# Side-chain requirements of a nanobody against a Siphonobacter Fur family regulator

A site built largely from helices and loops, with aliphatic side chains lying among charged and polar ones, poses a twofold problem: a binder must cover the nonpolar surface while replacing the hydrogen bonds that buried polar groups lose to water. The target here, a Fur family transcriptional regulator from Siphonobacter, presented such a site.

Target sequence: MHSINHRIDAYCMERGIRKSIKRNQVATVLERIHESMDAEQVWLLLKKNHFQISIGAVYQALNWLVEHGFVEKQIQSDRKFIYQLSSSELNTSSVSGNEHSL

Starting nanobody: QVQLVEYGGGSVQAGGYLRLSCVASGSTFSIYVFGWYRQAPGKERELVASISTGGRTKYADSVKGRFTISRDNAKNTVYLQMNSLKPEDTAVYYCAALNIYDLTKEYWGQGTQVTVSS

The predicted pose of the binder on its target:
């Protein structure tokens, strides 16, 4: 029913954590694309969607999202990490509109 | 801008099967994530299945093991194979598309009715 950004914002408000536009942008890419991606792939998609974000900020956002349970991190066979929304976040379906994911 | 048209809806008895098709035109098919949604009368529209540009699929718990989403890039078509149909699957089914380079816009077909009778 609710987008990942709505859930992250509610989470942050409950805990007194300051919101981050960059963190929300990273989460949106993972939600809308439905892919496991490494950090460089996330960064390139954000750039292609006209977001101003450094690769370092992408890593910081991904690390925060993993720490707080929104994103899962896996090791690839070549010692790269890939990222995707956690299983609980993937089960949160939405209907059309900006608050709902595809 | 992509245009989507659904085909393959109809009436079937419980335990039966249907295959829905969503034909896309007017844009490059391969850059879209596609999804099938459904809406029963008086209920909110819900995601049934989605398929990424790379072919990664996701399913609602209520249809896992019974429905299969697929895409054929050569035919610009997304399919939903629906097996072991139940009356609870009765709904209008919509195809939706998201351009990975414009995440602010979703495109929708007009929908196709699926009716499953006991």
């Amino acid at each position: 029913m609710h987008s990942i950004n709505h859930r992250i914002d509610a989470y942050c408000m409950e805990r007194g954590i300051r919101k981050s536009i960059k963190r929300n942008q990273v989460a949106t890419v993972l939600e809308r694309i439905h892919e496991s991606m490494d950090a460089e792939q996330v960064w390139l998609l954000l750039k292609k969607n006209h977001f101003q974000i450094s690769i370092g900020a992408v890593y910081q956002a991904l690390n925060w999202l993993v720490e707080h349970g929104f994103v899962e991190k896996q090791i690839q066979s070549d010692r790269k990490f890939i990222y995707q929304l956690s299983s609980s976040e993937l089960n949160t379906s939405s209907v059309s509109g900006n608050e709902h994911s595809l | 801008q992509v245009q989507l048209v659904e085909y393959g809806g109809g009436s079937v008895q419980a335990g039966g099967y249907l295959r829905l098709s969503c034909v896309a035109s007017g844009s490059t098919f391969s850059i879209y994530v596609f999804g099938w949604y459904r809406q029963a009368p008086g209920k909110e529209r819900e995601l049934v299945a989605s398929i990424s540009t790379g072919g990664r699929t996701k399913y609602a718990d209520s249809v896992k093991g019974r429905f299969t989403i697929s895409r054929d890039n050569a035919k610009n078509t997304v399919y939903l194979q629906m097996n072991s149909l139940k009356p609870e699957d009765t709904a209008v089914y919509y195809c939706a598309a998201l351009n990975i380079y414009d995440l602010t816009k979703e495109y929708w077909g007009q929908g196709t009715q699926v009716t499953v009778s006991s």

Residues are numbered sequentially along each chain, not by an antibody scheme. All structures were predicted, and every reported effect rests on a computed assessment of the interface rather than a measurement.

1. Glu106Pro altered CDR3 of the starting nanobody, whose placement was too uncertain to assign contacts. The mutation appeared to impair predicted binding and was dropped. The variant could not be placed reliably either, leaving the loss unexplained.

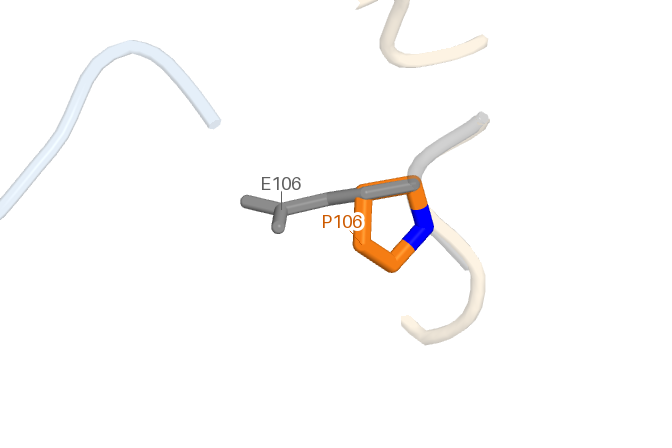
Glu106Pro, with the old binder superposed on the new pose; close-ups show the old side chain in gray, the new in orange and target residues in blue, though none is near enough here. Each close-up shows one of several predicted models, with close polar atoms joined by dashes; the text follows the consensus of the predictions, so the two can differ.

2. Lys58Asn + Glu106Leu replaced charged residues in CDR2 and CDR3, neither with a known partner. The variant was predicted to bind less strongly than the start. No dependable pose emerged, and the two effects could not be separated.

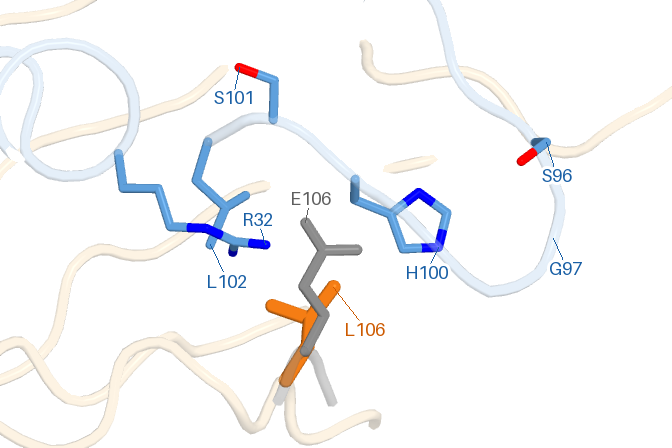
Glu106Leu near target Arg32, His100, Ser101 and Leu102.

3. Leu98Glu put an acid in place of a CDR3 leucine whose contacts were undefined. The computed result pointed to a loss in affinity. Nonpolar character may matter here, but no trustworthy structure showed why.

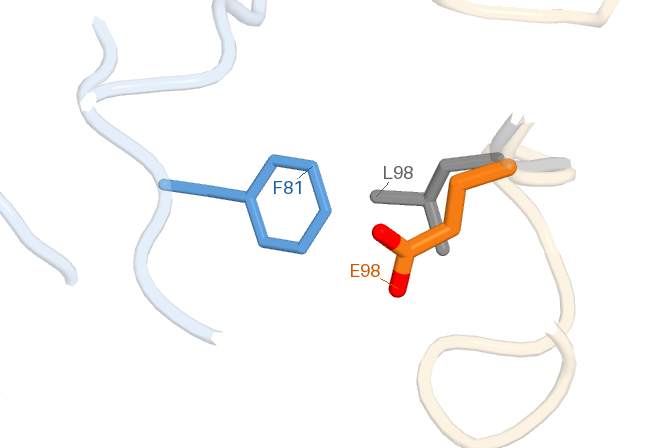
Leu98Glu and target Phe81, with the old binder superposed on the new pose.

4. Ser52Val exchanged a CDR2 serine, also without assignable contacts, for a branched hydrocarbon. It appeared to weaken modelled binding and was discarded. The pose stayed uncertain, so a role for the lost hydroxyl was only conjecture.

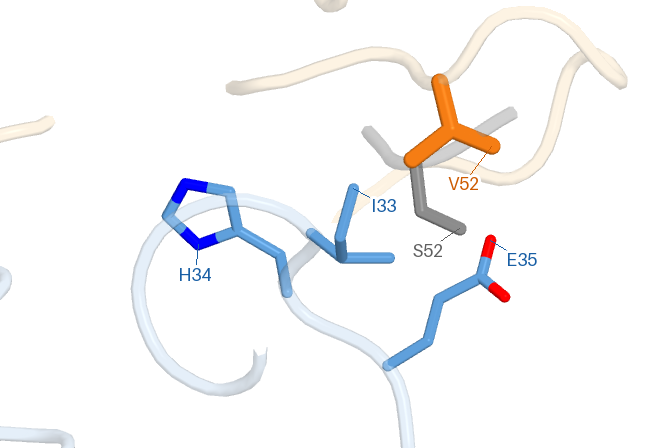
Ser52Val beside target Ile33, His34 and Glu35.

5. Ser52Asn replaced the same serine with a larger polar residue. This variant was expected to bind less strongly, and the start remained the best design so far. Contacts were again unresolved, but polarity alone seemed no substitute for serine.

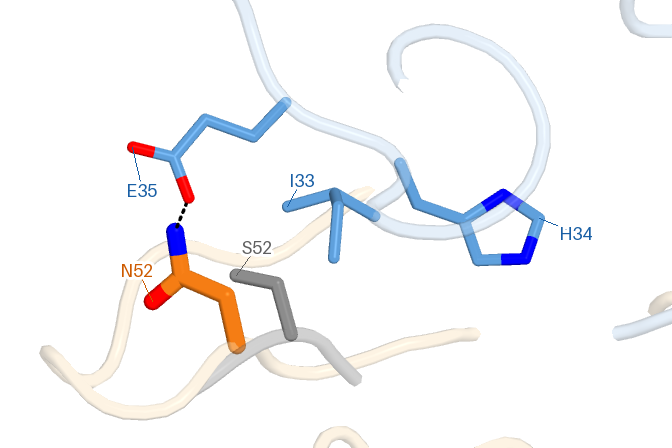
Ser52Asn beside target Ile33, His34 and Glu35.

6. Glu106Tyr introduced an aromatic ring at the CDR3 glutamate, which had no established partner. The prediction indicated a gain in affinity, and the mutation was carried forward. A credible pose now emerged, with Tyr106 lying against target Glu99, His100, Ser101 and Leu102 and hydrogen bonding to the backbone of the last three. A ring tipped with a hydroxyl plausibly suited this tail by supplying both packing surface and a hydrogen-bonding group.

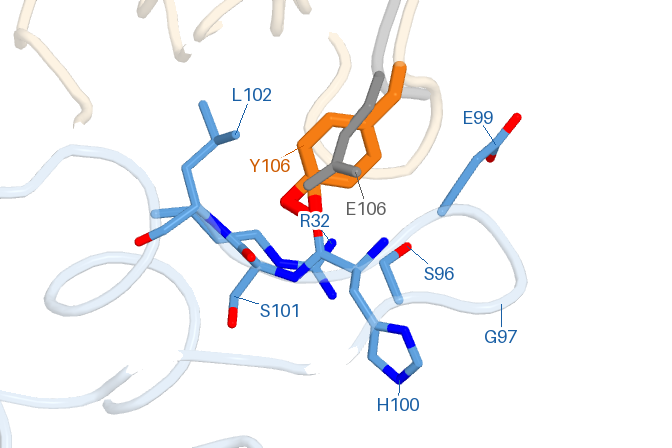
Glu106Tyr with target Arg32 and Glu99 through Leu102.

7. Ser52Arg + Gly54Arg changed two residues that engaged target Glu35, Ser52 by packing and a hydrogen bond, Gly54 through its backbone. The pair appeared to impair predicted binding severely and was rejected. The pose became unreliable. Although arginine complements glutamate in charge, the added bulk may have disrupted a close polar fit.

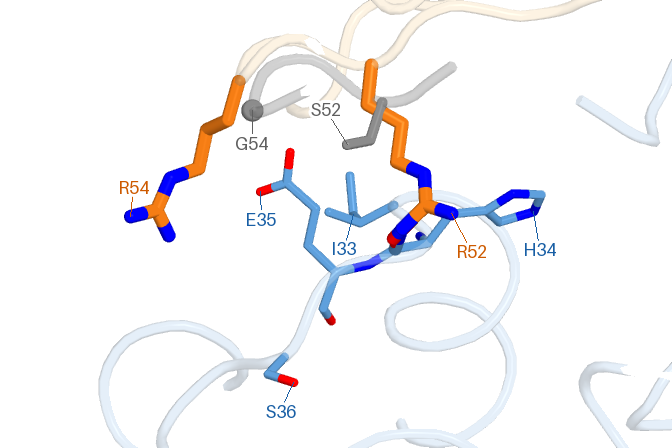
Ser52Arg + Gly54Arg with target Ile33, His34, Glu35 and Ser36.

8. Lys105Arg exchanged basic residues at a CDR3 position with no persistent target contact. The variant was predicted to bind about as strongly and was not adopted. Arg105 likewise found no lasting partner, which probably explained the indifference, although binder Leu47 lost contact with target Leu102.

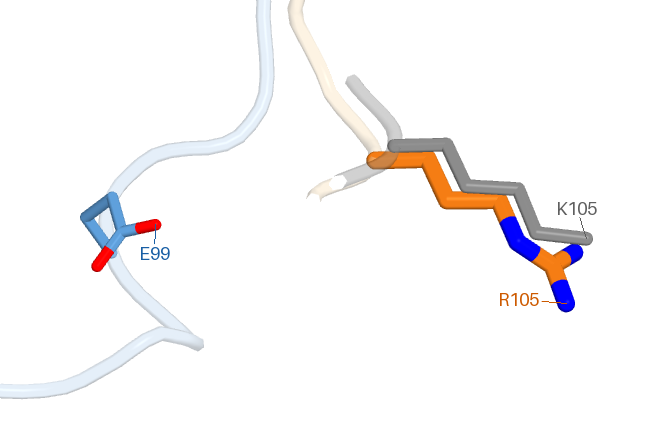
Lys105Arg with target Glu99.

9. Leu103Lys + Tyr106Thr altered two CDR3 residues. Leu103 had rested against target Val29, Arg32, Ile33 and Asn49, with backbone hydrogen bonds to Arg32 and Asn49, while Tyr106 held the target's tail. The computed outcome was a large loss in affinity, and neither mutation was kept. The variant had no dependable placement. Burying a charge, removing the ring, or both could have been responsible.

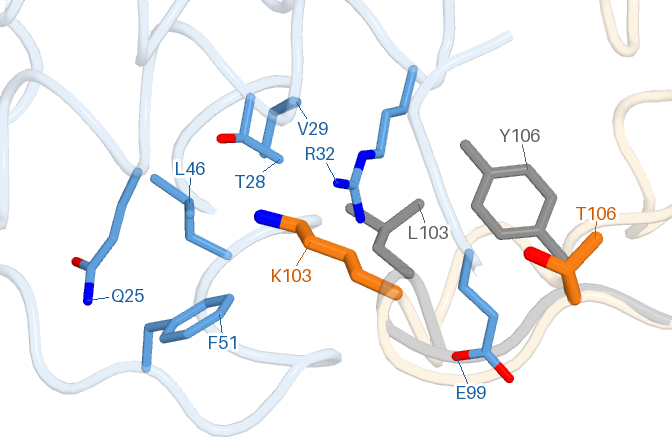
Leu103Lys + Tyr106Thr overlaid on the earlier pose, near target Val29, Arg32, Leu46 and Glu99.

10. Ser50Val replaced a CDR2 serine that only grazed target Leu102. It appeared to improve predicted binding and joined Tyr106 in the best design so far. Val50 packed against target His34, suggesting that its methyl groups suited the imidazole ring. Binder Val33 and Lys58 gained contacts with target Ile33 and Leu90, respectively, while binder Leu47 left target Leu102 and Leu103 stopped packing against target Arg32.

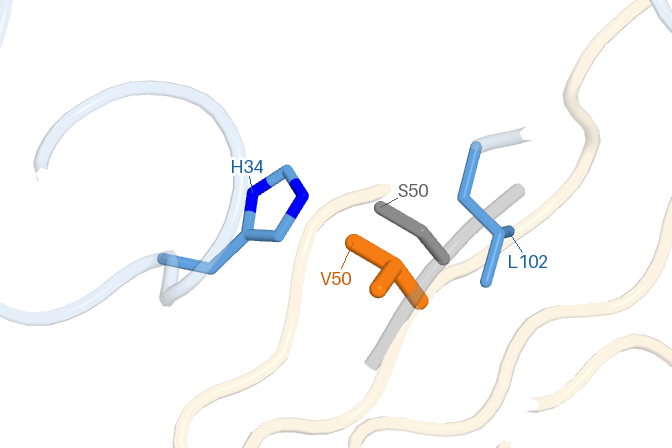
Ser50Val with target His34 and Leu102.

11. Val33Met lengthened the CDR1 side chain that touched target Ile33. The variant was predicted to bind far less strongly, so valine stayed. No reliable pose remained, perhaps because methionine needed more room than this contact allowed.

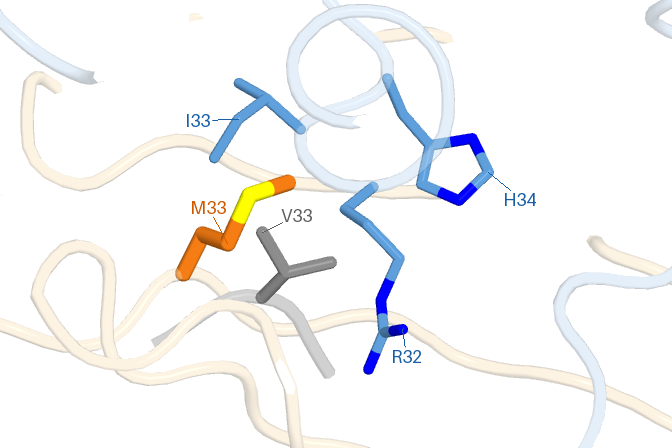
Val33Met beside target Arg32, Ile33 and His34.

12. Leu98Ala shortened the CDR3 residue lying against target Arg32. The calculation suggested a large loss in affinity, and leucine was retained. The variant's contacts could not be assigned. Together with Leu98Glu, this implied a need for a sizeable nonpolar group, possibly to cover the arginine's aliphatic stem.

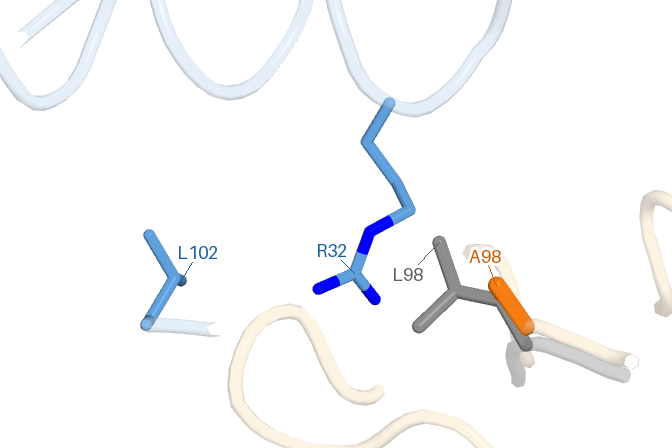
Leu98Ala with target Arg32 and Leu102.

13. Gly54Arg + Lys105Arg changed the glycine whose backbone bonded to target Glu35 and the lysine that lacked a steady partner. The pair appeared to improve modelled binding, and both were carried forward. Arg54 kept the backbone bond and added packing against Glu35, perhaps helped by opposite charge, while Arg105 remained unengaged. Since Lys105Arg alone had been neutral, Arg54 was the likelier contributor, and Ser52Arg the likelier liability in round 7. Both comparisons, however, predated Val50.

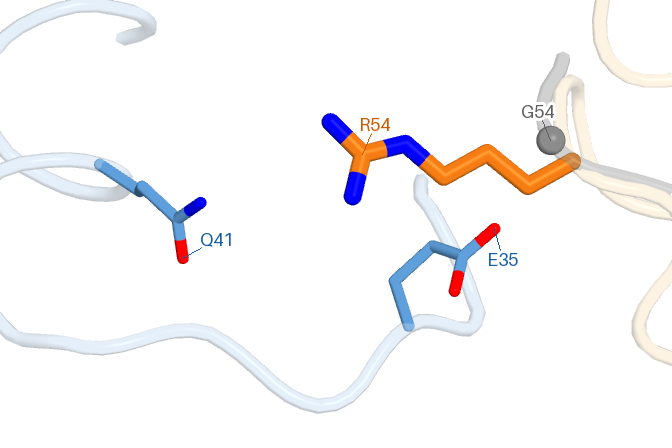
Gly54Arg with target Glu35 and Gln41.

14. Tyr106Trp enlarged the ring that by now rested on target Arg32 and His100. The variant was expected to bind less strongly and was set aside. Trp106 held no consistent contact, although binder Leu103 regained packing against target Arg32. Tyrosine's size or hydroxyl thus seemed to matter beyond aromaticity.

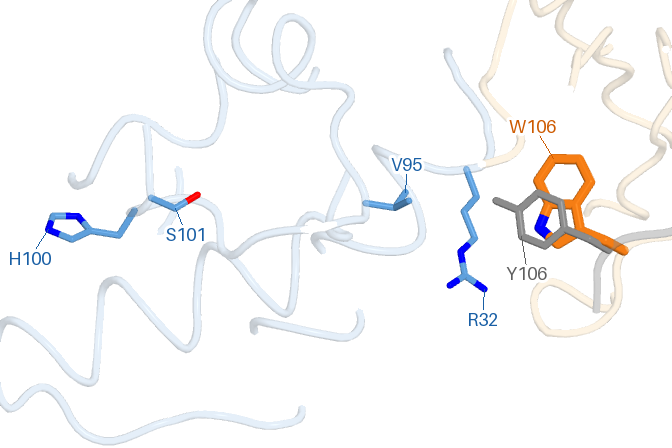
Tyr106Trp with target Arg32, Val95, His100 and Ser101.

15. Val33Gln + Lys58Asn placed amides at positions that touched target Ile33 and Leu90, respectively. The predicted result was a steep fall in affinity, and the pair was rejected. In a shifted pose, Gln33 hydrogen bonded to the backbone of target Arg32 and His34 and packed against His34, which Asn58 scarcely reached. Binder Leu103 and Trp108 gained contacts with target Ile33 and Gly97, but Ser52 left His34 and Arg54 lost its backbone bond to Glu35. The new interactions apparently did not offset the disturbance of CDR2, though neither mutation could be blamed alone.

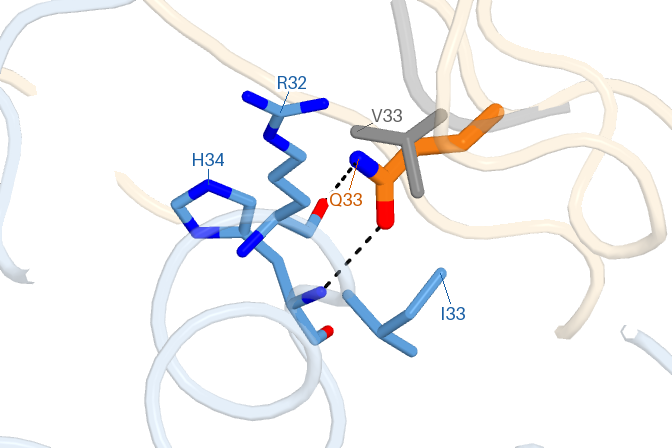
Val33Gln beside target Arg32, Ile33 and His34.

16. Val50Ser restored the original serine where valine had covered target His34. It appeared to impair predicted binding, so valine was kept. Ser50 only brushed His34 and the pose moved, with binder Ser52 losing that histidine and Lys58 turning to it from target Leu90. This supported the inference that Val50 held CDR2 in register.

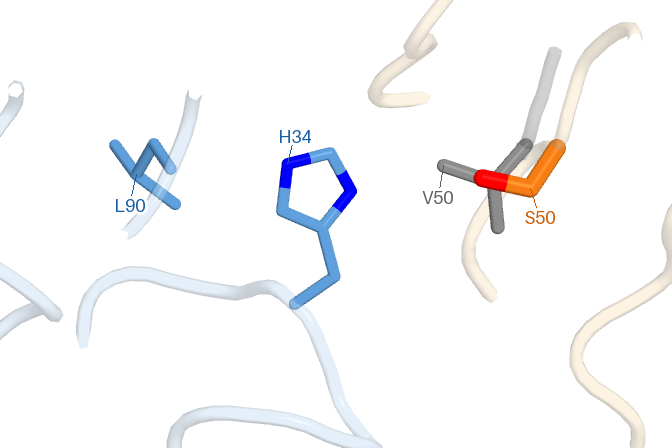
Val50Ser with target His34 and Leu90.

The best design overall came from round 13 and carried Ser50Val + Gly54Arg + Lys105Arg + Glu106Tyr. It was predicted to bind far better than the start, with moderate confidence in the modelled interface.

Final nanobody: QVQLVEYGGGSVQAGGYLRLSCVASGSTFSIYVFGWYRQAPGKERELVAVISTRGRTKYADSVKGRFTISRDNAKNTVYLQMNSLKPEDTAVYYCAALNIYDLTRYYWGQGTQVTVSS

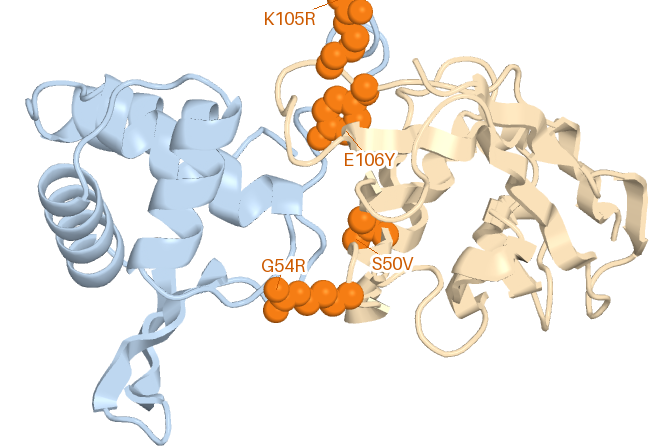
The final complex, with the target pale blue, the binder pale orange and side chains that differ from the start as orange spheres.

The predictions favored a binder fitted closely to target Arg32 through Glu35. That meant compact valines at binder positions 33 and 50 against Ile33 and His34, leucine at 98 against Arg32, and tyrosine at 106 bridging Arg32 and His100. Target Glu35 was best served by a small hydrogen-bonding serine at 52 and, probably, arginine at 54. Position 105 accepted either lysine or arginine.

Binder Ile100 through Leu103 met the target's helices, with backbone hydrogen bonds to Arg32 and Asn49, and binder Arg56 bonded to target Ser36 and Gln84. Binder Tyr37, Leu47, Lys58 and Trp108 lay along the target's C-terminal loop. None of these positions was varied alone, so their preferences remained uncertain.

The predictions disfavored lengthening Val33, shortening or charging Leu98, returning Val50 to serine, and every replacement tried for Ser52 or Tyr106. At this site, they favored side chains of matching size over added bulk or hydrogen bonds that came with a displaced pose.